Side-chain swaps in a nanobody modelled against a SnoaL-like enzyme

A loop glutamine was the most distinctive residue of the target site, reaching into a cluster of polar nanobody side chains. The target was a putative SnoaL-like aldol condensation-catalyzing enzyme from Actinomycetes, possibly a single domain of it, and the binder was a 118-residue nanobody. All structures and effects of sequence changes were predicted by computation, and none was measured.

Target sequence: MTGTDPTQDDQAKRNTEIVLTAMRELFGQKDLTAIDRYWAEPYVQHSPQMPNGLSTLRSVVPGLEGFSWEPQRTAAQGDLVFRHSIVHGWAPNPVAIVDIFRLENGRIVEHWDVVQDIVAADASANGNPMV

Starting nanobody: EVQLQASGGGLVQPGGSLRLSCAASGISIEDANNSWYRQAPGKQREVVATIMENGITIYQDSVEGRFTISRDMAKNTVYLQMNSLKPEDTAVYFCNALRYAGPSVNYWGQGTQVTVSS

Here is the predicted structure of the unmutated complex.
Amino acid sequence: MTGTDPTQDDQAKRNTEIVLTAMRELFGQKDLTAIDRYWAEPYVQHSPQMPNGLSTLRSVVPGLEGFSWEPQRTAAQGDLVFRHSIVHGWAPNPVAIVDIFRLENGRIVEHWDVVQDIVAADASANGNPMV
Amino acid sequence: EVQLQASGGGLVQPGGSLRLSCAASGISIEDANNSWYRQAPGKQREVVATIMENGITIYQDSVEGRFTISRDMAKNTVYLQMNSLKPEDTAVYFCNALRYAGPSVNYWGQGTQVTVSS
């Protein structure tokens, strides 16, 4: 079938909603119980400085200060959810992050990211925000 | 030029301790996330411990409670204190600095061998 398969479109929408809710509860609200609701082991991590497994989320989240996360764009393909965000409190300067999540049975089980320092619009050659 | 100089490896008996050092030049360690990786023969390189710019420490489950990552800003040096060493900790250990700048840049030190055997 050309175009969107309704079953795949519904899965993509549900997975996107799960990811956004999970990230808001865990990182926005610092509610560690969100890990048990929205993630599952084995958790495969591709961010190079993070070990596999959910214990790293339990280590990182309580220590974040001044953290804010501002999703700008999302996309989904199959069991993958892509999220493009501005993030404060992760690095000394604001960063743009693309997070990619893979879900199984409504649970996040795999993660990749791409991280880049934000250059302010007034310091940019084109005058546009990076995100 | 950024350089990371890893040292402190050696041969130690099970239950022993070693302290690895990673002296940085060309970059301030407080401007980076710093990690120790290890690679055993025939295995993929794996992250063991990370200390983020903001001071958060993260450990692989198999080393948590035995290893401690730390920094000395005055010496621009990152450490890995390894206690209660086991034969499965035998590997070449590498230090890494990740700086978020324009594109993110990883810097790697040369490896230092740690061997734990009776």

Residues were numbered sequentially along each chain, without an antibody numbering scheme. The glutamine, target Q49, was hydrogen-bonded to binder N33, S35, T50 and N96. The binder's CDR2 covered target M50 and P51, a helical stretch from T56 to L64, and the loop around W90, while CDR3 reached A91 and the strand at V115. Each design was built on the best one so far, the current lead, and compared with it.

The first swap, Y100S, replaced a CDR3 tyrosine that rested against target A91 and V115. According to the structural model, it greatly decreased binding, and the binder could no longer be placed reliably. Serine kept a hydroxyl but lacked the ring, which had probably been needed to cover these nonpolar residues.

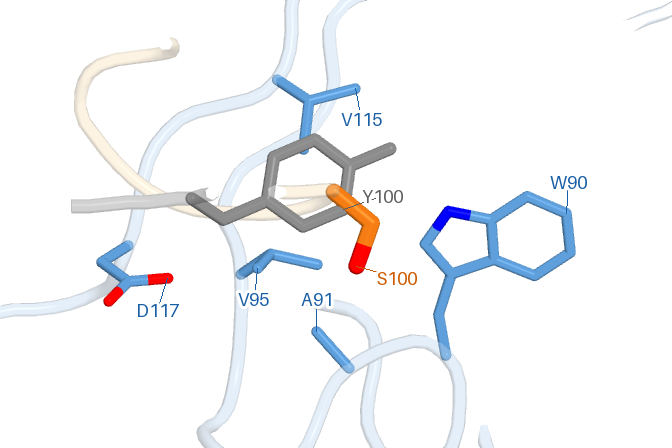
Y100S laid onto the earlier pose near target W90, A91 and V115, with the old side chain in gray, the new one in orange and target residues in blue. In every panel, a dashed line is a polar contact in that particular model; some don't hold up in repeat predictions, and the text doesn't count them.

N33Y/T50N changed a CDR1 asparagine hydrogen-bonded to target Q49 and a CDR2 threonine hydrogen-bonded to that residue's backbone. Introduced into the current lead, the pair severely impaired predicted binding and left the pose uncertain. A bulky ring and a differently shaped polar group may have disrupted the fit around Q49, though their effects could not be separated.

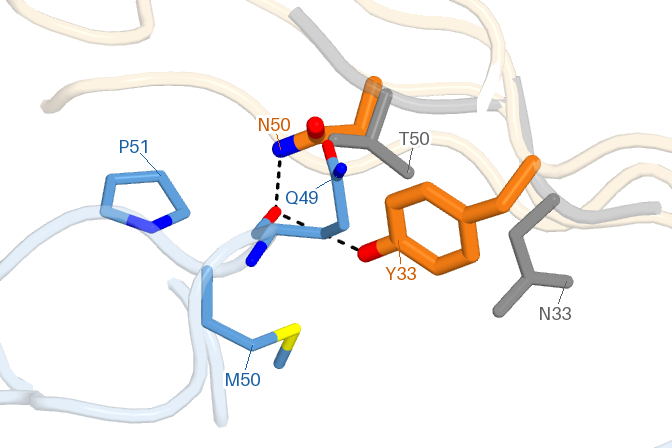
N33Y/T50N beside target Q49, M50 and P51.

A101V enlarged a CDR3 alanine that only grazed target D117. The modelled variant was seemingly a weaker binder. The valine met target V115, Q116 and D117, and binder N54 gained a hydrogen bond to the W90 backbone, but binder Y100 left A91, and framework V47 and Q60 lost contact with Q49 and P51, respectively. Accommodating the branched side chain apparently cost more than it returned.

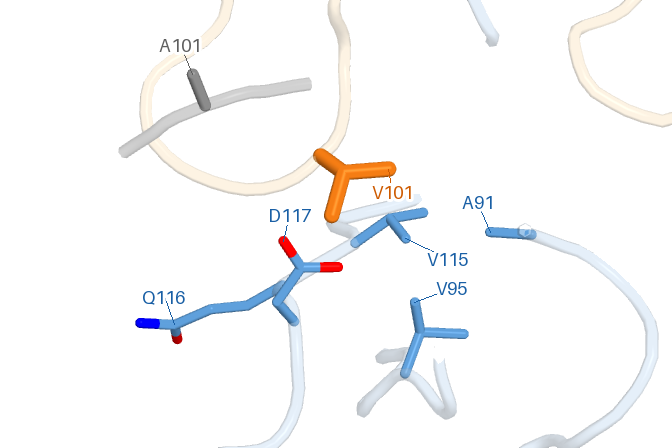
A101V near target V115, Q116 and D117, with the old binder laid onto the new pose.

G102L added a side chain to the neighbouring CDR3 glycine, which lay at the fringe of target Q116 and D117. Modelling suggested that the binder retained about the same affinity. The leucine leaned on Q116, a polar partner that probably offered it little, and the swap was not kept.

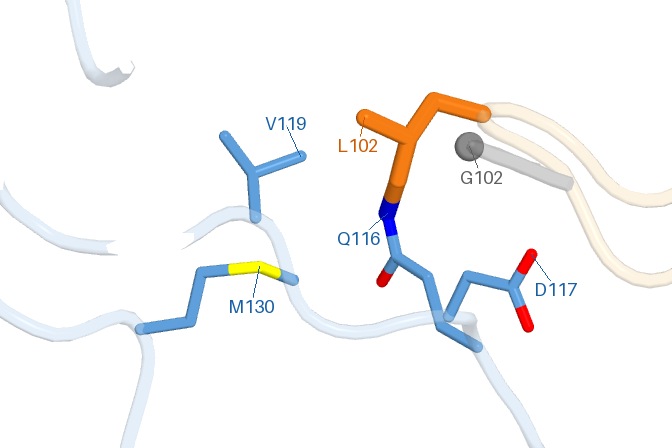
G102L near target Q116, D117 and M130.

S35E/T50Q lengthened the binder serine hydrogen-bonded to target Q49 and the threonine hydrogen-bonded to its backbone. Predicted binding was far weaker than for the current lead, and no dependable pose emerged. Both new residues could form hydrogen bonds, but they were probably too long for this space, and the glutamate may also have buried an unpaired charge.

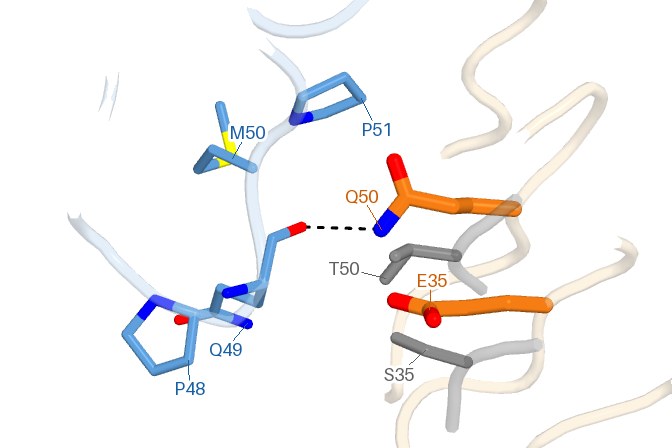
S35E/T50Q beside target P48, Q49, M50 and P51.

M52F replaced a CDR2 methionine that lay against target W90. With this swap, the modelled interaction was stronger, and the design became the current lead. The phenylalanine touched both M50 and W90, while binder N54 gained a hydrogen bond to the W90 backbone and binder I58 lost touch with V60. A broad, rigid ring probably filled the space between the target's methionine and tryptophan better than a flexible chain.

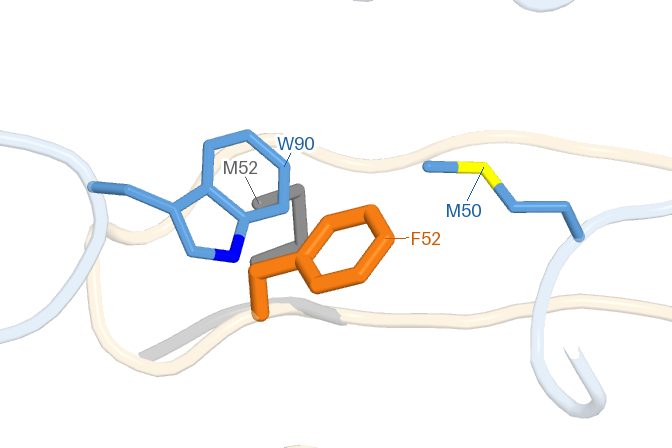
M52F with target M50 and W90.

I58V/A101G trimmed a CDR2 isoleucine that covered target M50, P51 and T56, together with the CDR3 alanine at the edge of D117. The structural model indicated increased binding, and both swaps were carried forward. The valine kept the same partners, and the glycine only skimmed Q116 and D117. These contacts did not explain the gain, and neither swap could be credited alone.

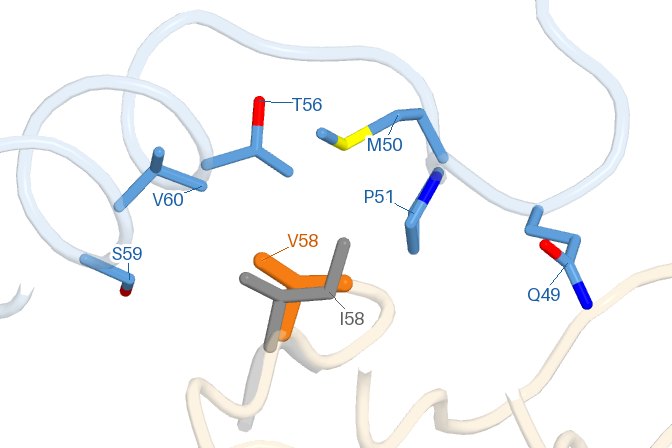
I58V near target M50, P51 and T56.

N54T/Y100F altered a CDR2 asparagine, by then only loosely touching target L64, G89 and W90, and the CDR3 tyrosine, which now hydrogen-bonded to W90 and contacted W90, A91 and V115. Placed in the current lead, the swaps sharply reduced predicted binding. The threonine found no stable partner, and the phenylalanine lay against A91 and P92, without the W90 and V115 contacts. Losing the tyrosine hydroxyl was a plausible cause, although N54T may have contributed.

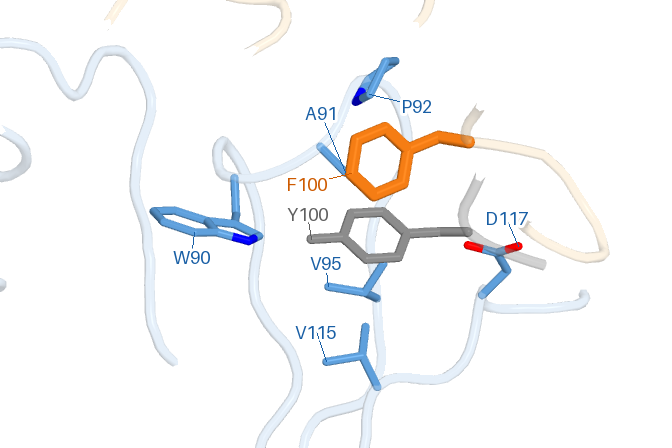
Y100F near target W90, A91, P92 and V115.

I56V shortened a CDR2 isoleucine that sat on target V60, G63 and L64. In the modelled complex, this variant appeared to bind more weakly. The valine still met V60 and G63 but no longer reached L64, suggesting that the extra carbon of isoleucine completed the cover of this nonpolar helical patch.

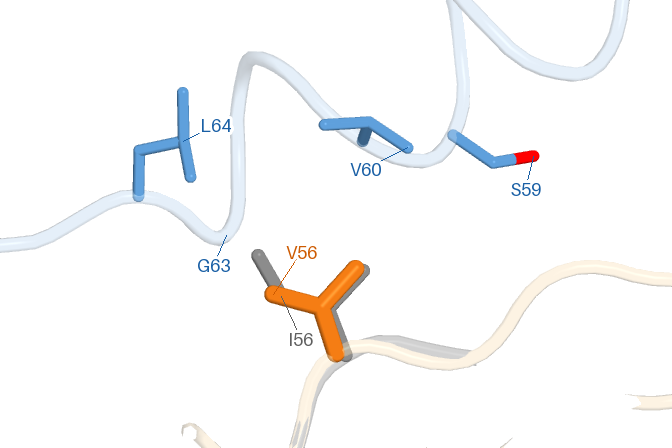
I56V against target V60, G63 and L64.

I56V/V58Y combined that shortening with a large ring in place of the binder valine on target M50, P51 and T56. Modelling suggested a loss of affinity. L64 was again out of reach, and the tyrosine left M50 to lie along P51, S55, T56 and S59. The pose shifted, and binder R99 gained a salt bridge to target D117, but binder Y37 and T50 lost their hydrogen bonds to the P48 and Q49 backbone. Because I56V alone had not caused this shift, the ring probably displaced the binder.

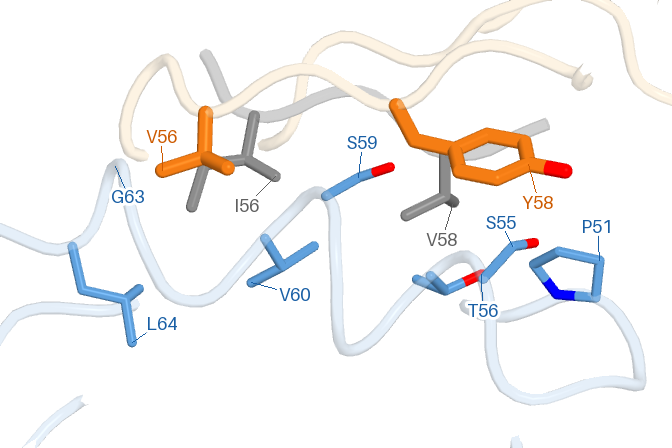
I56V/V58Y along target P51, S55, T56, S59, V60 and L64.

F52L exchanged the binder phenylalanine spanning target M50 and W90 for an aliphatic residue. Predicted binding weakened relative to the current lead. Like the original methionine, leucine touched W90 but not M50, supporting the inference that the ring helped by bridging the two.

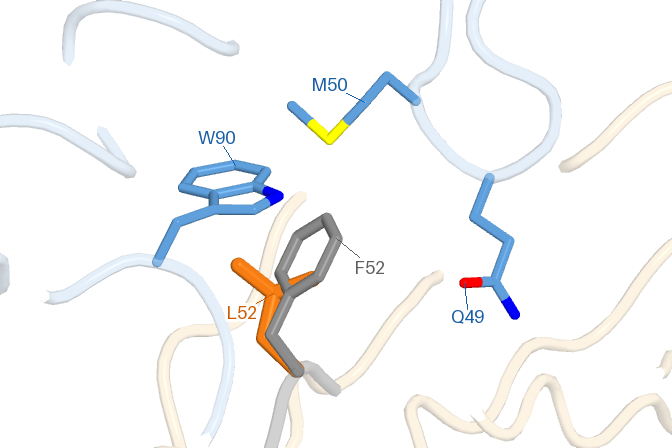
F52L with target Q49, M50 and W90.

S104A removed the CDR3 hydroxyl that hydrogen-bonded to the backbone of target V115. The resulting interaction was computed to be weaker than that of the current lead. The alanine made no lasting contact, and binder Y100 lost both its hydrogen bond to W90 and its contact with A91. The serine therefore seemed to tether CDR3 to the strand and help position the tyrosine.

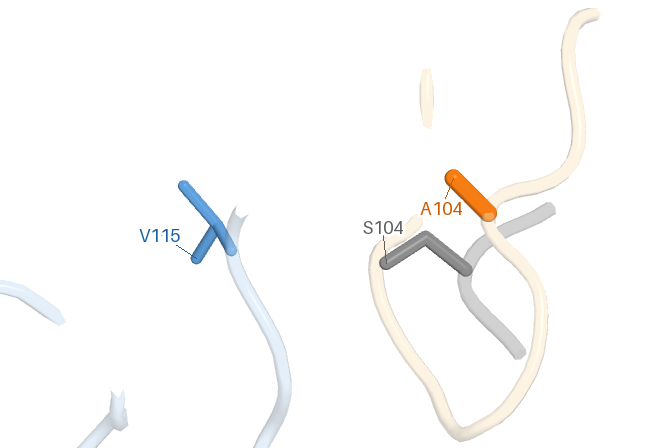
S104A beside target V115.

S35H/V58L changed the binder serine bonded to target Q49 and the valine over M50, P51 and T56. According to the model, binding decreased greatly, and the complex had no well-defined arrangement. Histidine may have crowded Q49, as glutamate may have done earlier, but the differently branched leucine could also have been responsible.

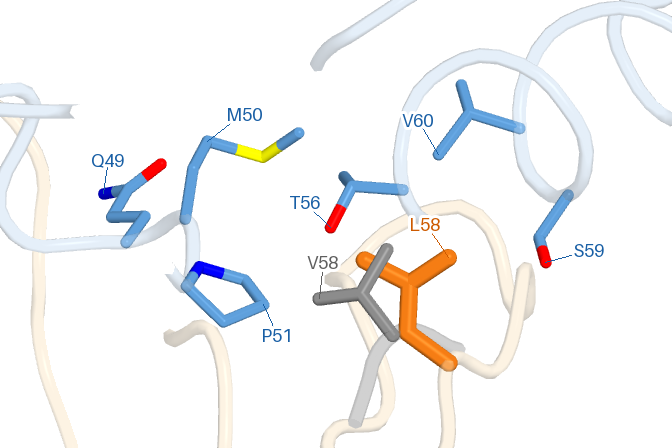
V58L near target M50, P51 and T56.

T50Y replaced the binder threonine that lay against target Q49 and hydrogen-bonded to its backbone. In the current lead, this single swap severely impaired predicted binding and left no credible pose. The tyrosine probably did not fit, and it would have carried its hydroxyl well beyond the original position. The earlier paired swaps to asparagine and glutamine were consistent with a need for a compact residue here.

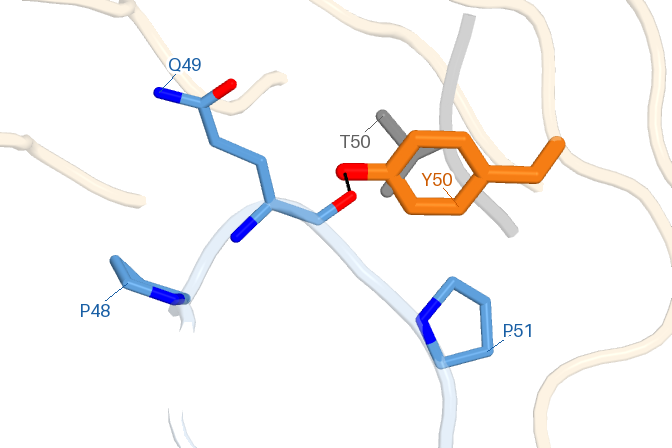
T50Y beside target P48, Q49 and P51.

G101N/S104M enlarged the CDR3 glycine bordering target Q116 and D117 and the serine bonded to the V115 backbone. The modelled variant was seemingly a poorer binder. Neither new residue held a contact, and binder Y100 again lost its hydrogen bond to W90. The resemblance to S104A suggested that the missing serine hydroxyl could account for the decline, leaving the effect of G101N unresolved.

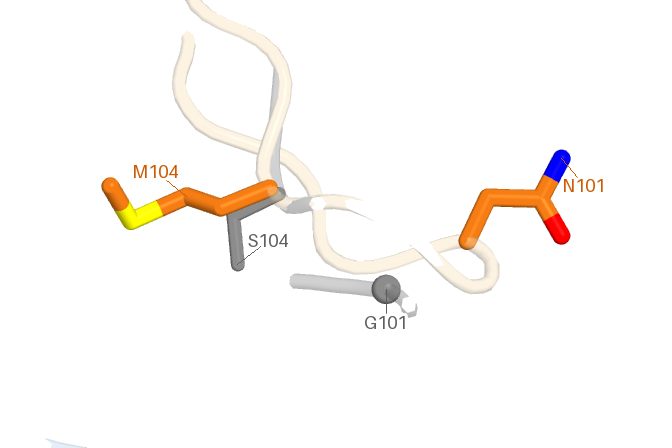
G101N/S104M, with the old binder laid onto the new pose and no target residue close enough to be drawn.

V58F/G102Y put aromatic rings in place of the binder valine on target M50, P51 and T56 and the glycine just brushing Q116. Modelling pointed to a large loss of affinity. The phenylalanine kept M50 and P51 but lost T56, the tyrosine reached Q116 and M130, and binder T50 no longer nestled against Q49. As with V58Y, a ring at 58 may have disturbed the neighbouring Q49 contacts, though G102Y was not tested alone.

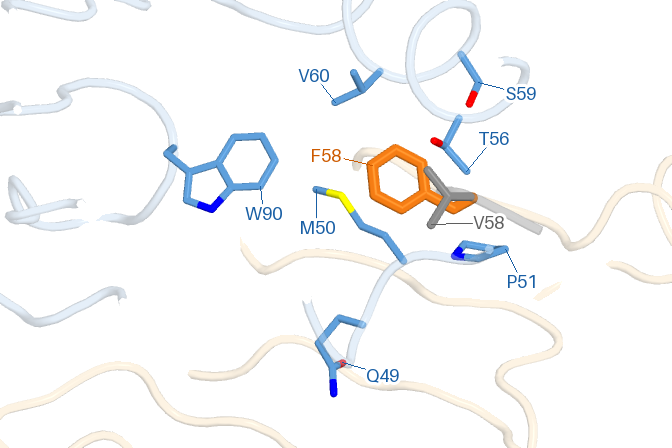
V58F near target Q49, M50, P51 and T56.

N54I made the CDR2 asparagine at the margin of target L64, G89 and W90 nonpolar. Predicted binding improved, and this design became the current lead. The isoleucine settled against W90 and A91, probably extending the hydrophobic cover begun by binder F52 and Y100. The smaller, more polar threonine tried earlier had made no such contact.

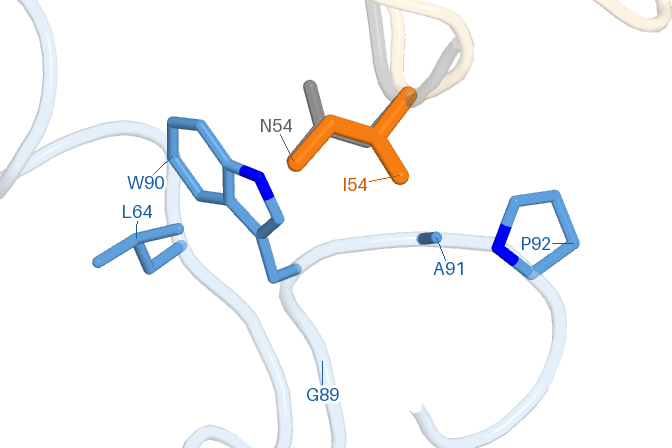
N54I near target L64, G89, W90, A91 and P92.

The best design overall carried M52F/N54I/I58V/A101G and was predicted to bind far better than the starting nanobody. Its confidently modelled interface retained the hydrogen bonds around target Q49 and included a backbone-to-backbone hydrogen bond between binder G101 and target D117.

Final nanobody: EVQLQASGGGLVQPGGSLRLSCAASGISIEDANNSWYRQAPGKQREVVATIFEIGITVYQDSVEGRFTISRDMAKNTVYLQMNSLKPEDTAVYFCNALRYGGPSVNYWGQGTQVTVSS

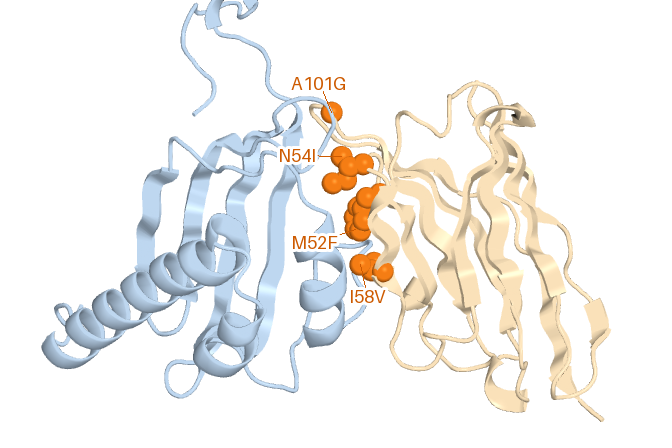
The whole final complex, with the target in pale blue, the binder in pale orange and the side chains that differ from the start as orange spheres.

Taken together, the predictions favored a binder that enclosed target Q49 with short polar side chains at N33, S35, T50 and N96, with Y37 bonded to the adjacent P48 backbone. Every design that enlarged 33, 35 or 50 fared far worse, although only T50Y was tested alone. Around target W90, they favored hydrophobic cover from an aromatic ring at binder 52 that also reached M50, an isoleucine at 54, and a tyrosine at 100, apparently steadied by the bond from S104 to the V115 backbone.

On the target helix, the predictions favored an isoleucine at binder 56, long enough to reach L64, and a compact β-branched residue at 58 over M50 and P51. They favored a small residue at 101, while added bulk at 102 brought no benefit. The changes to avoid were crowding Q49, placing rings at 58, shortening 56, and removing the ring at 100 or the hydroxyl at 104.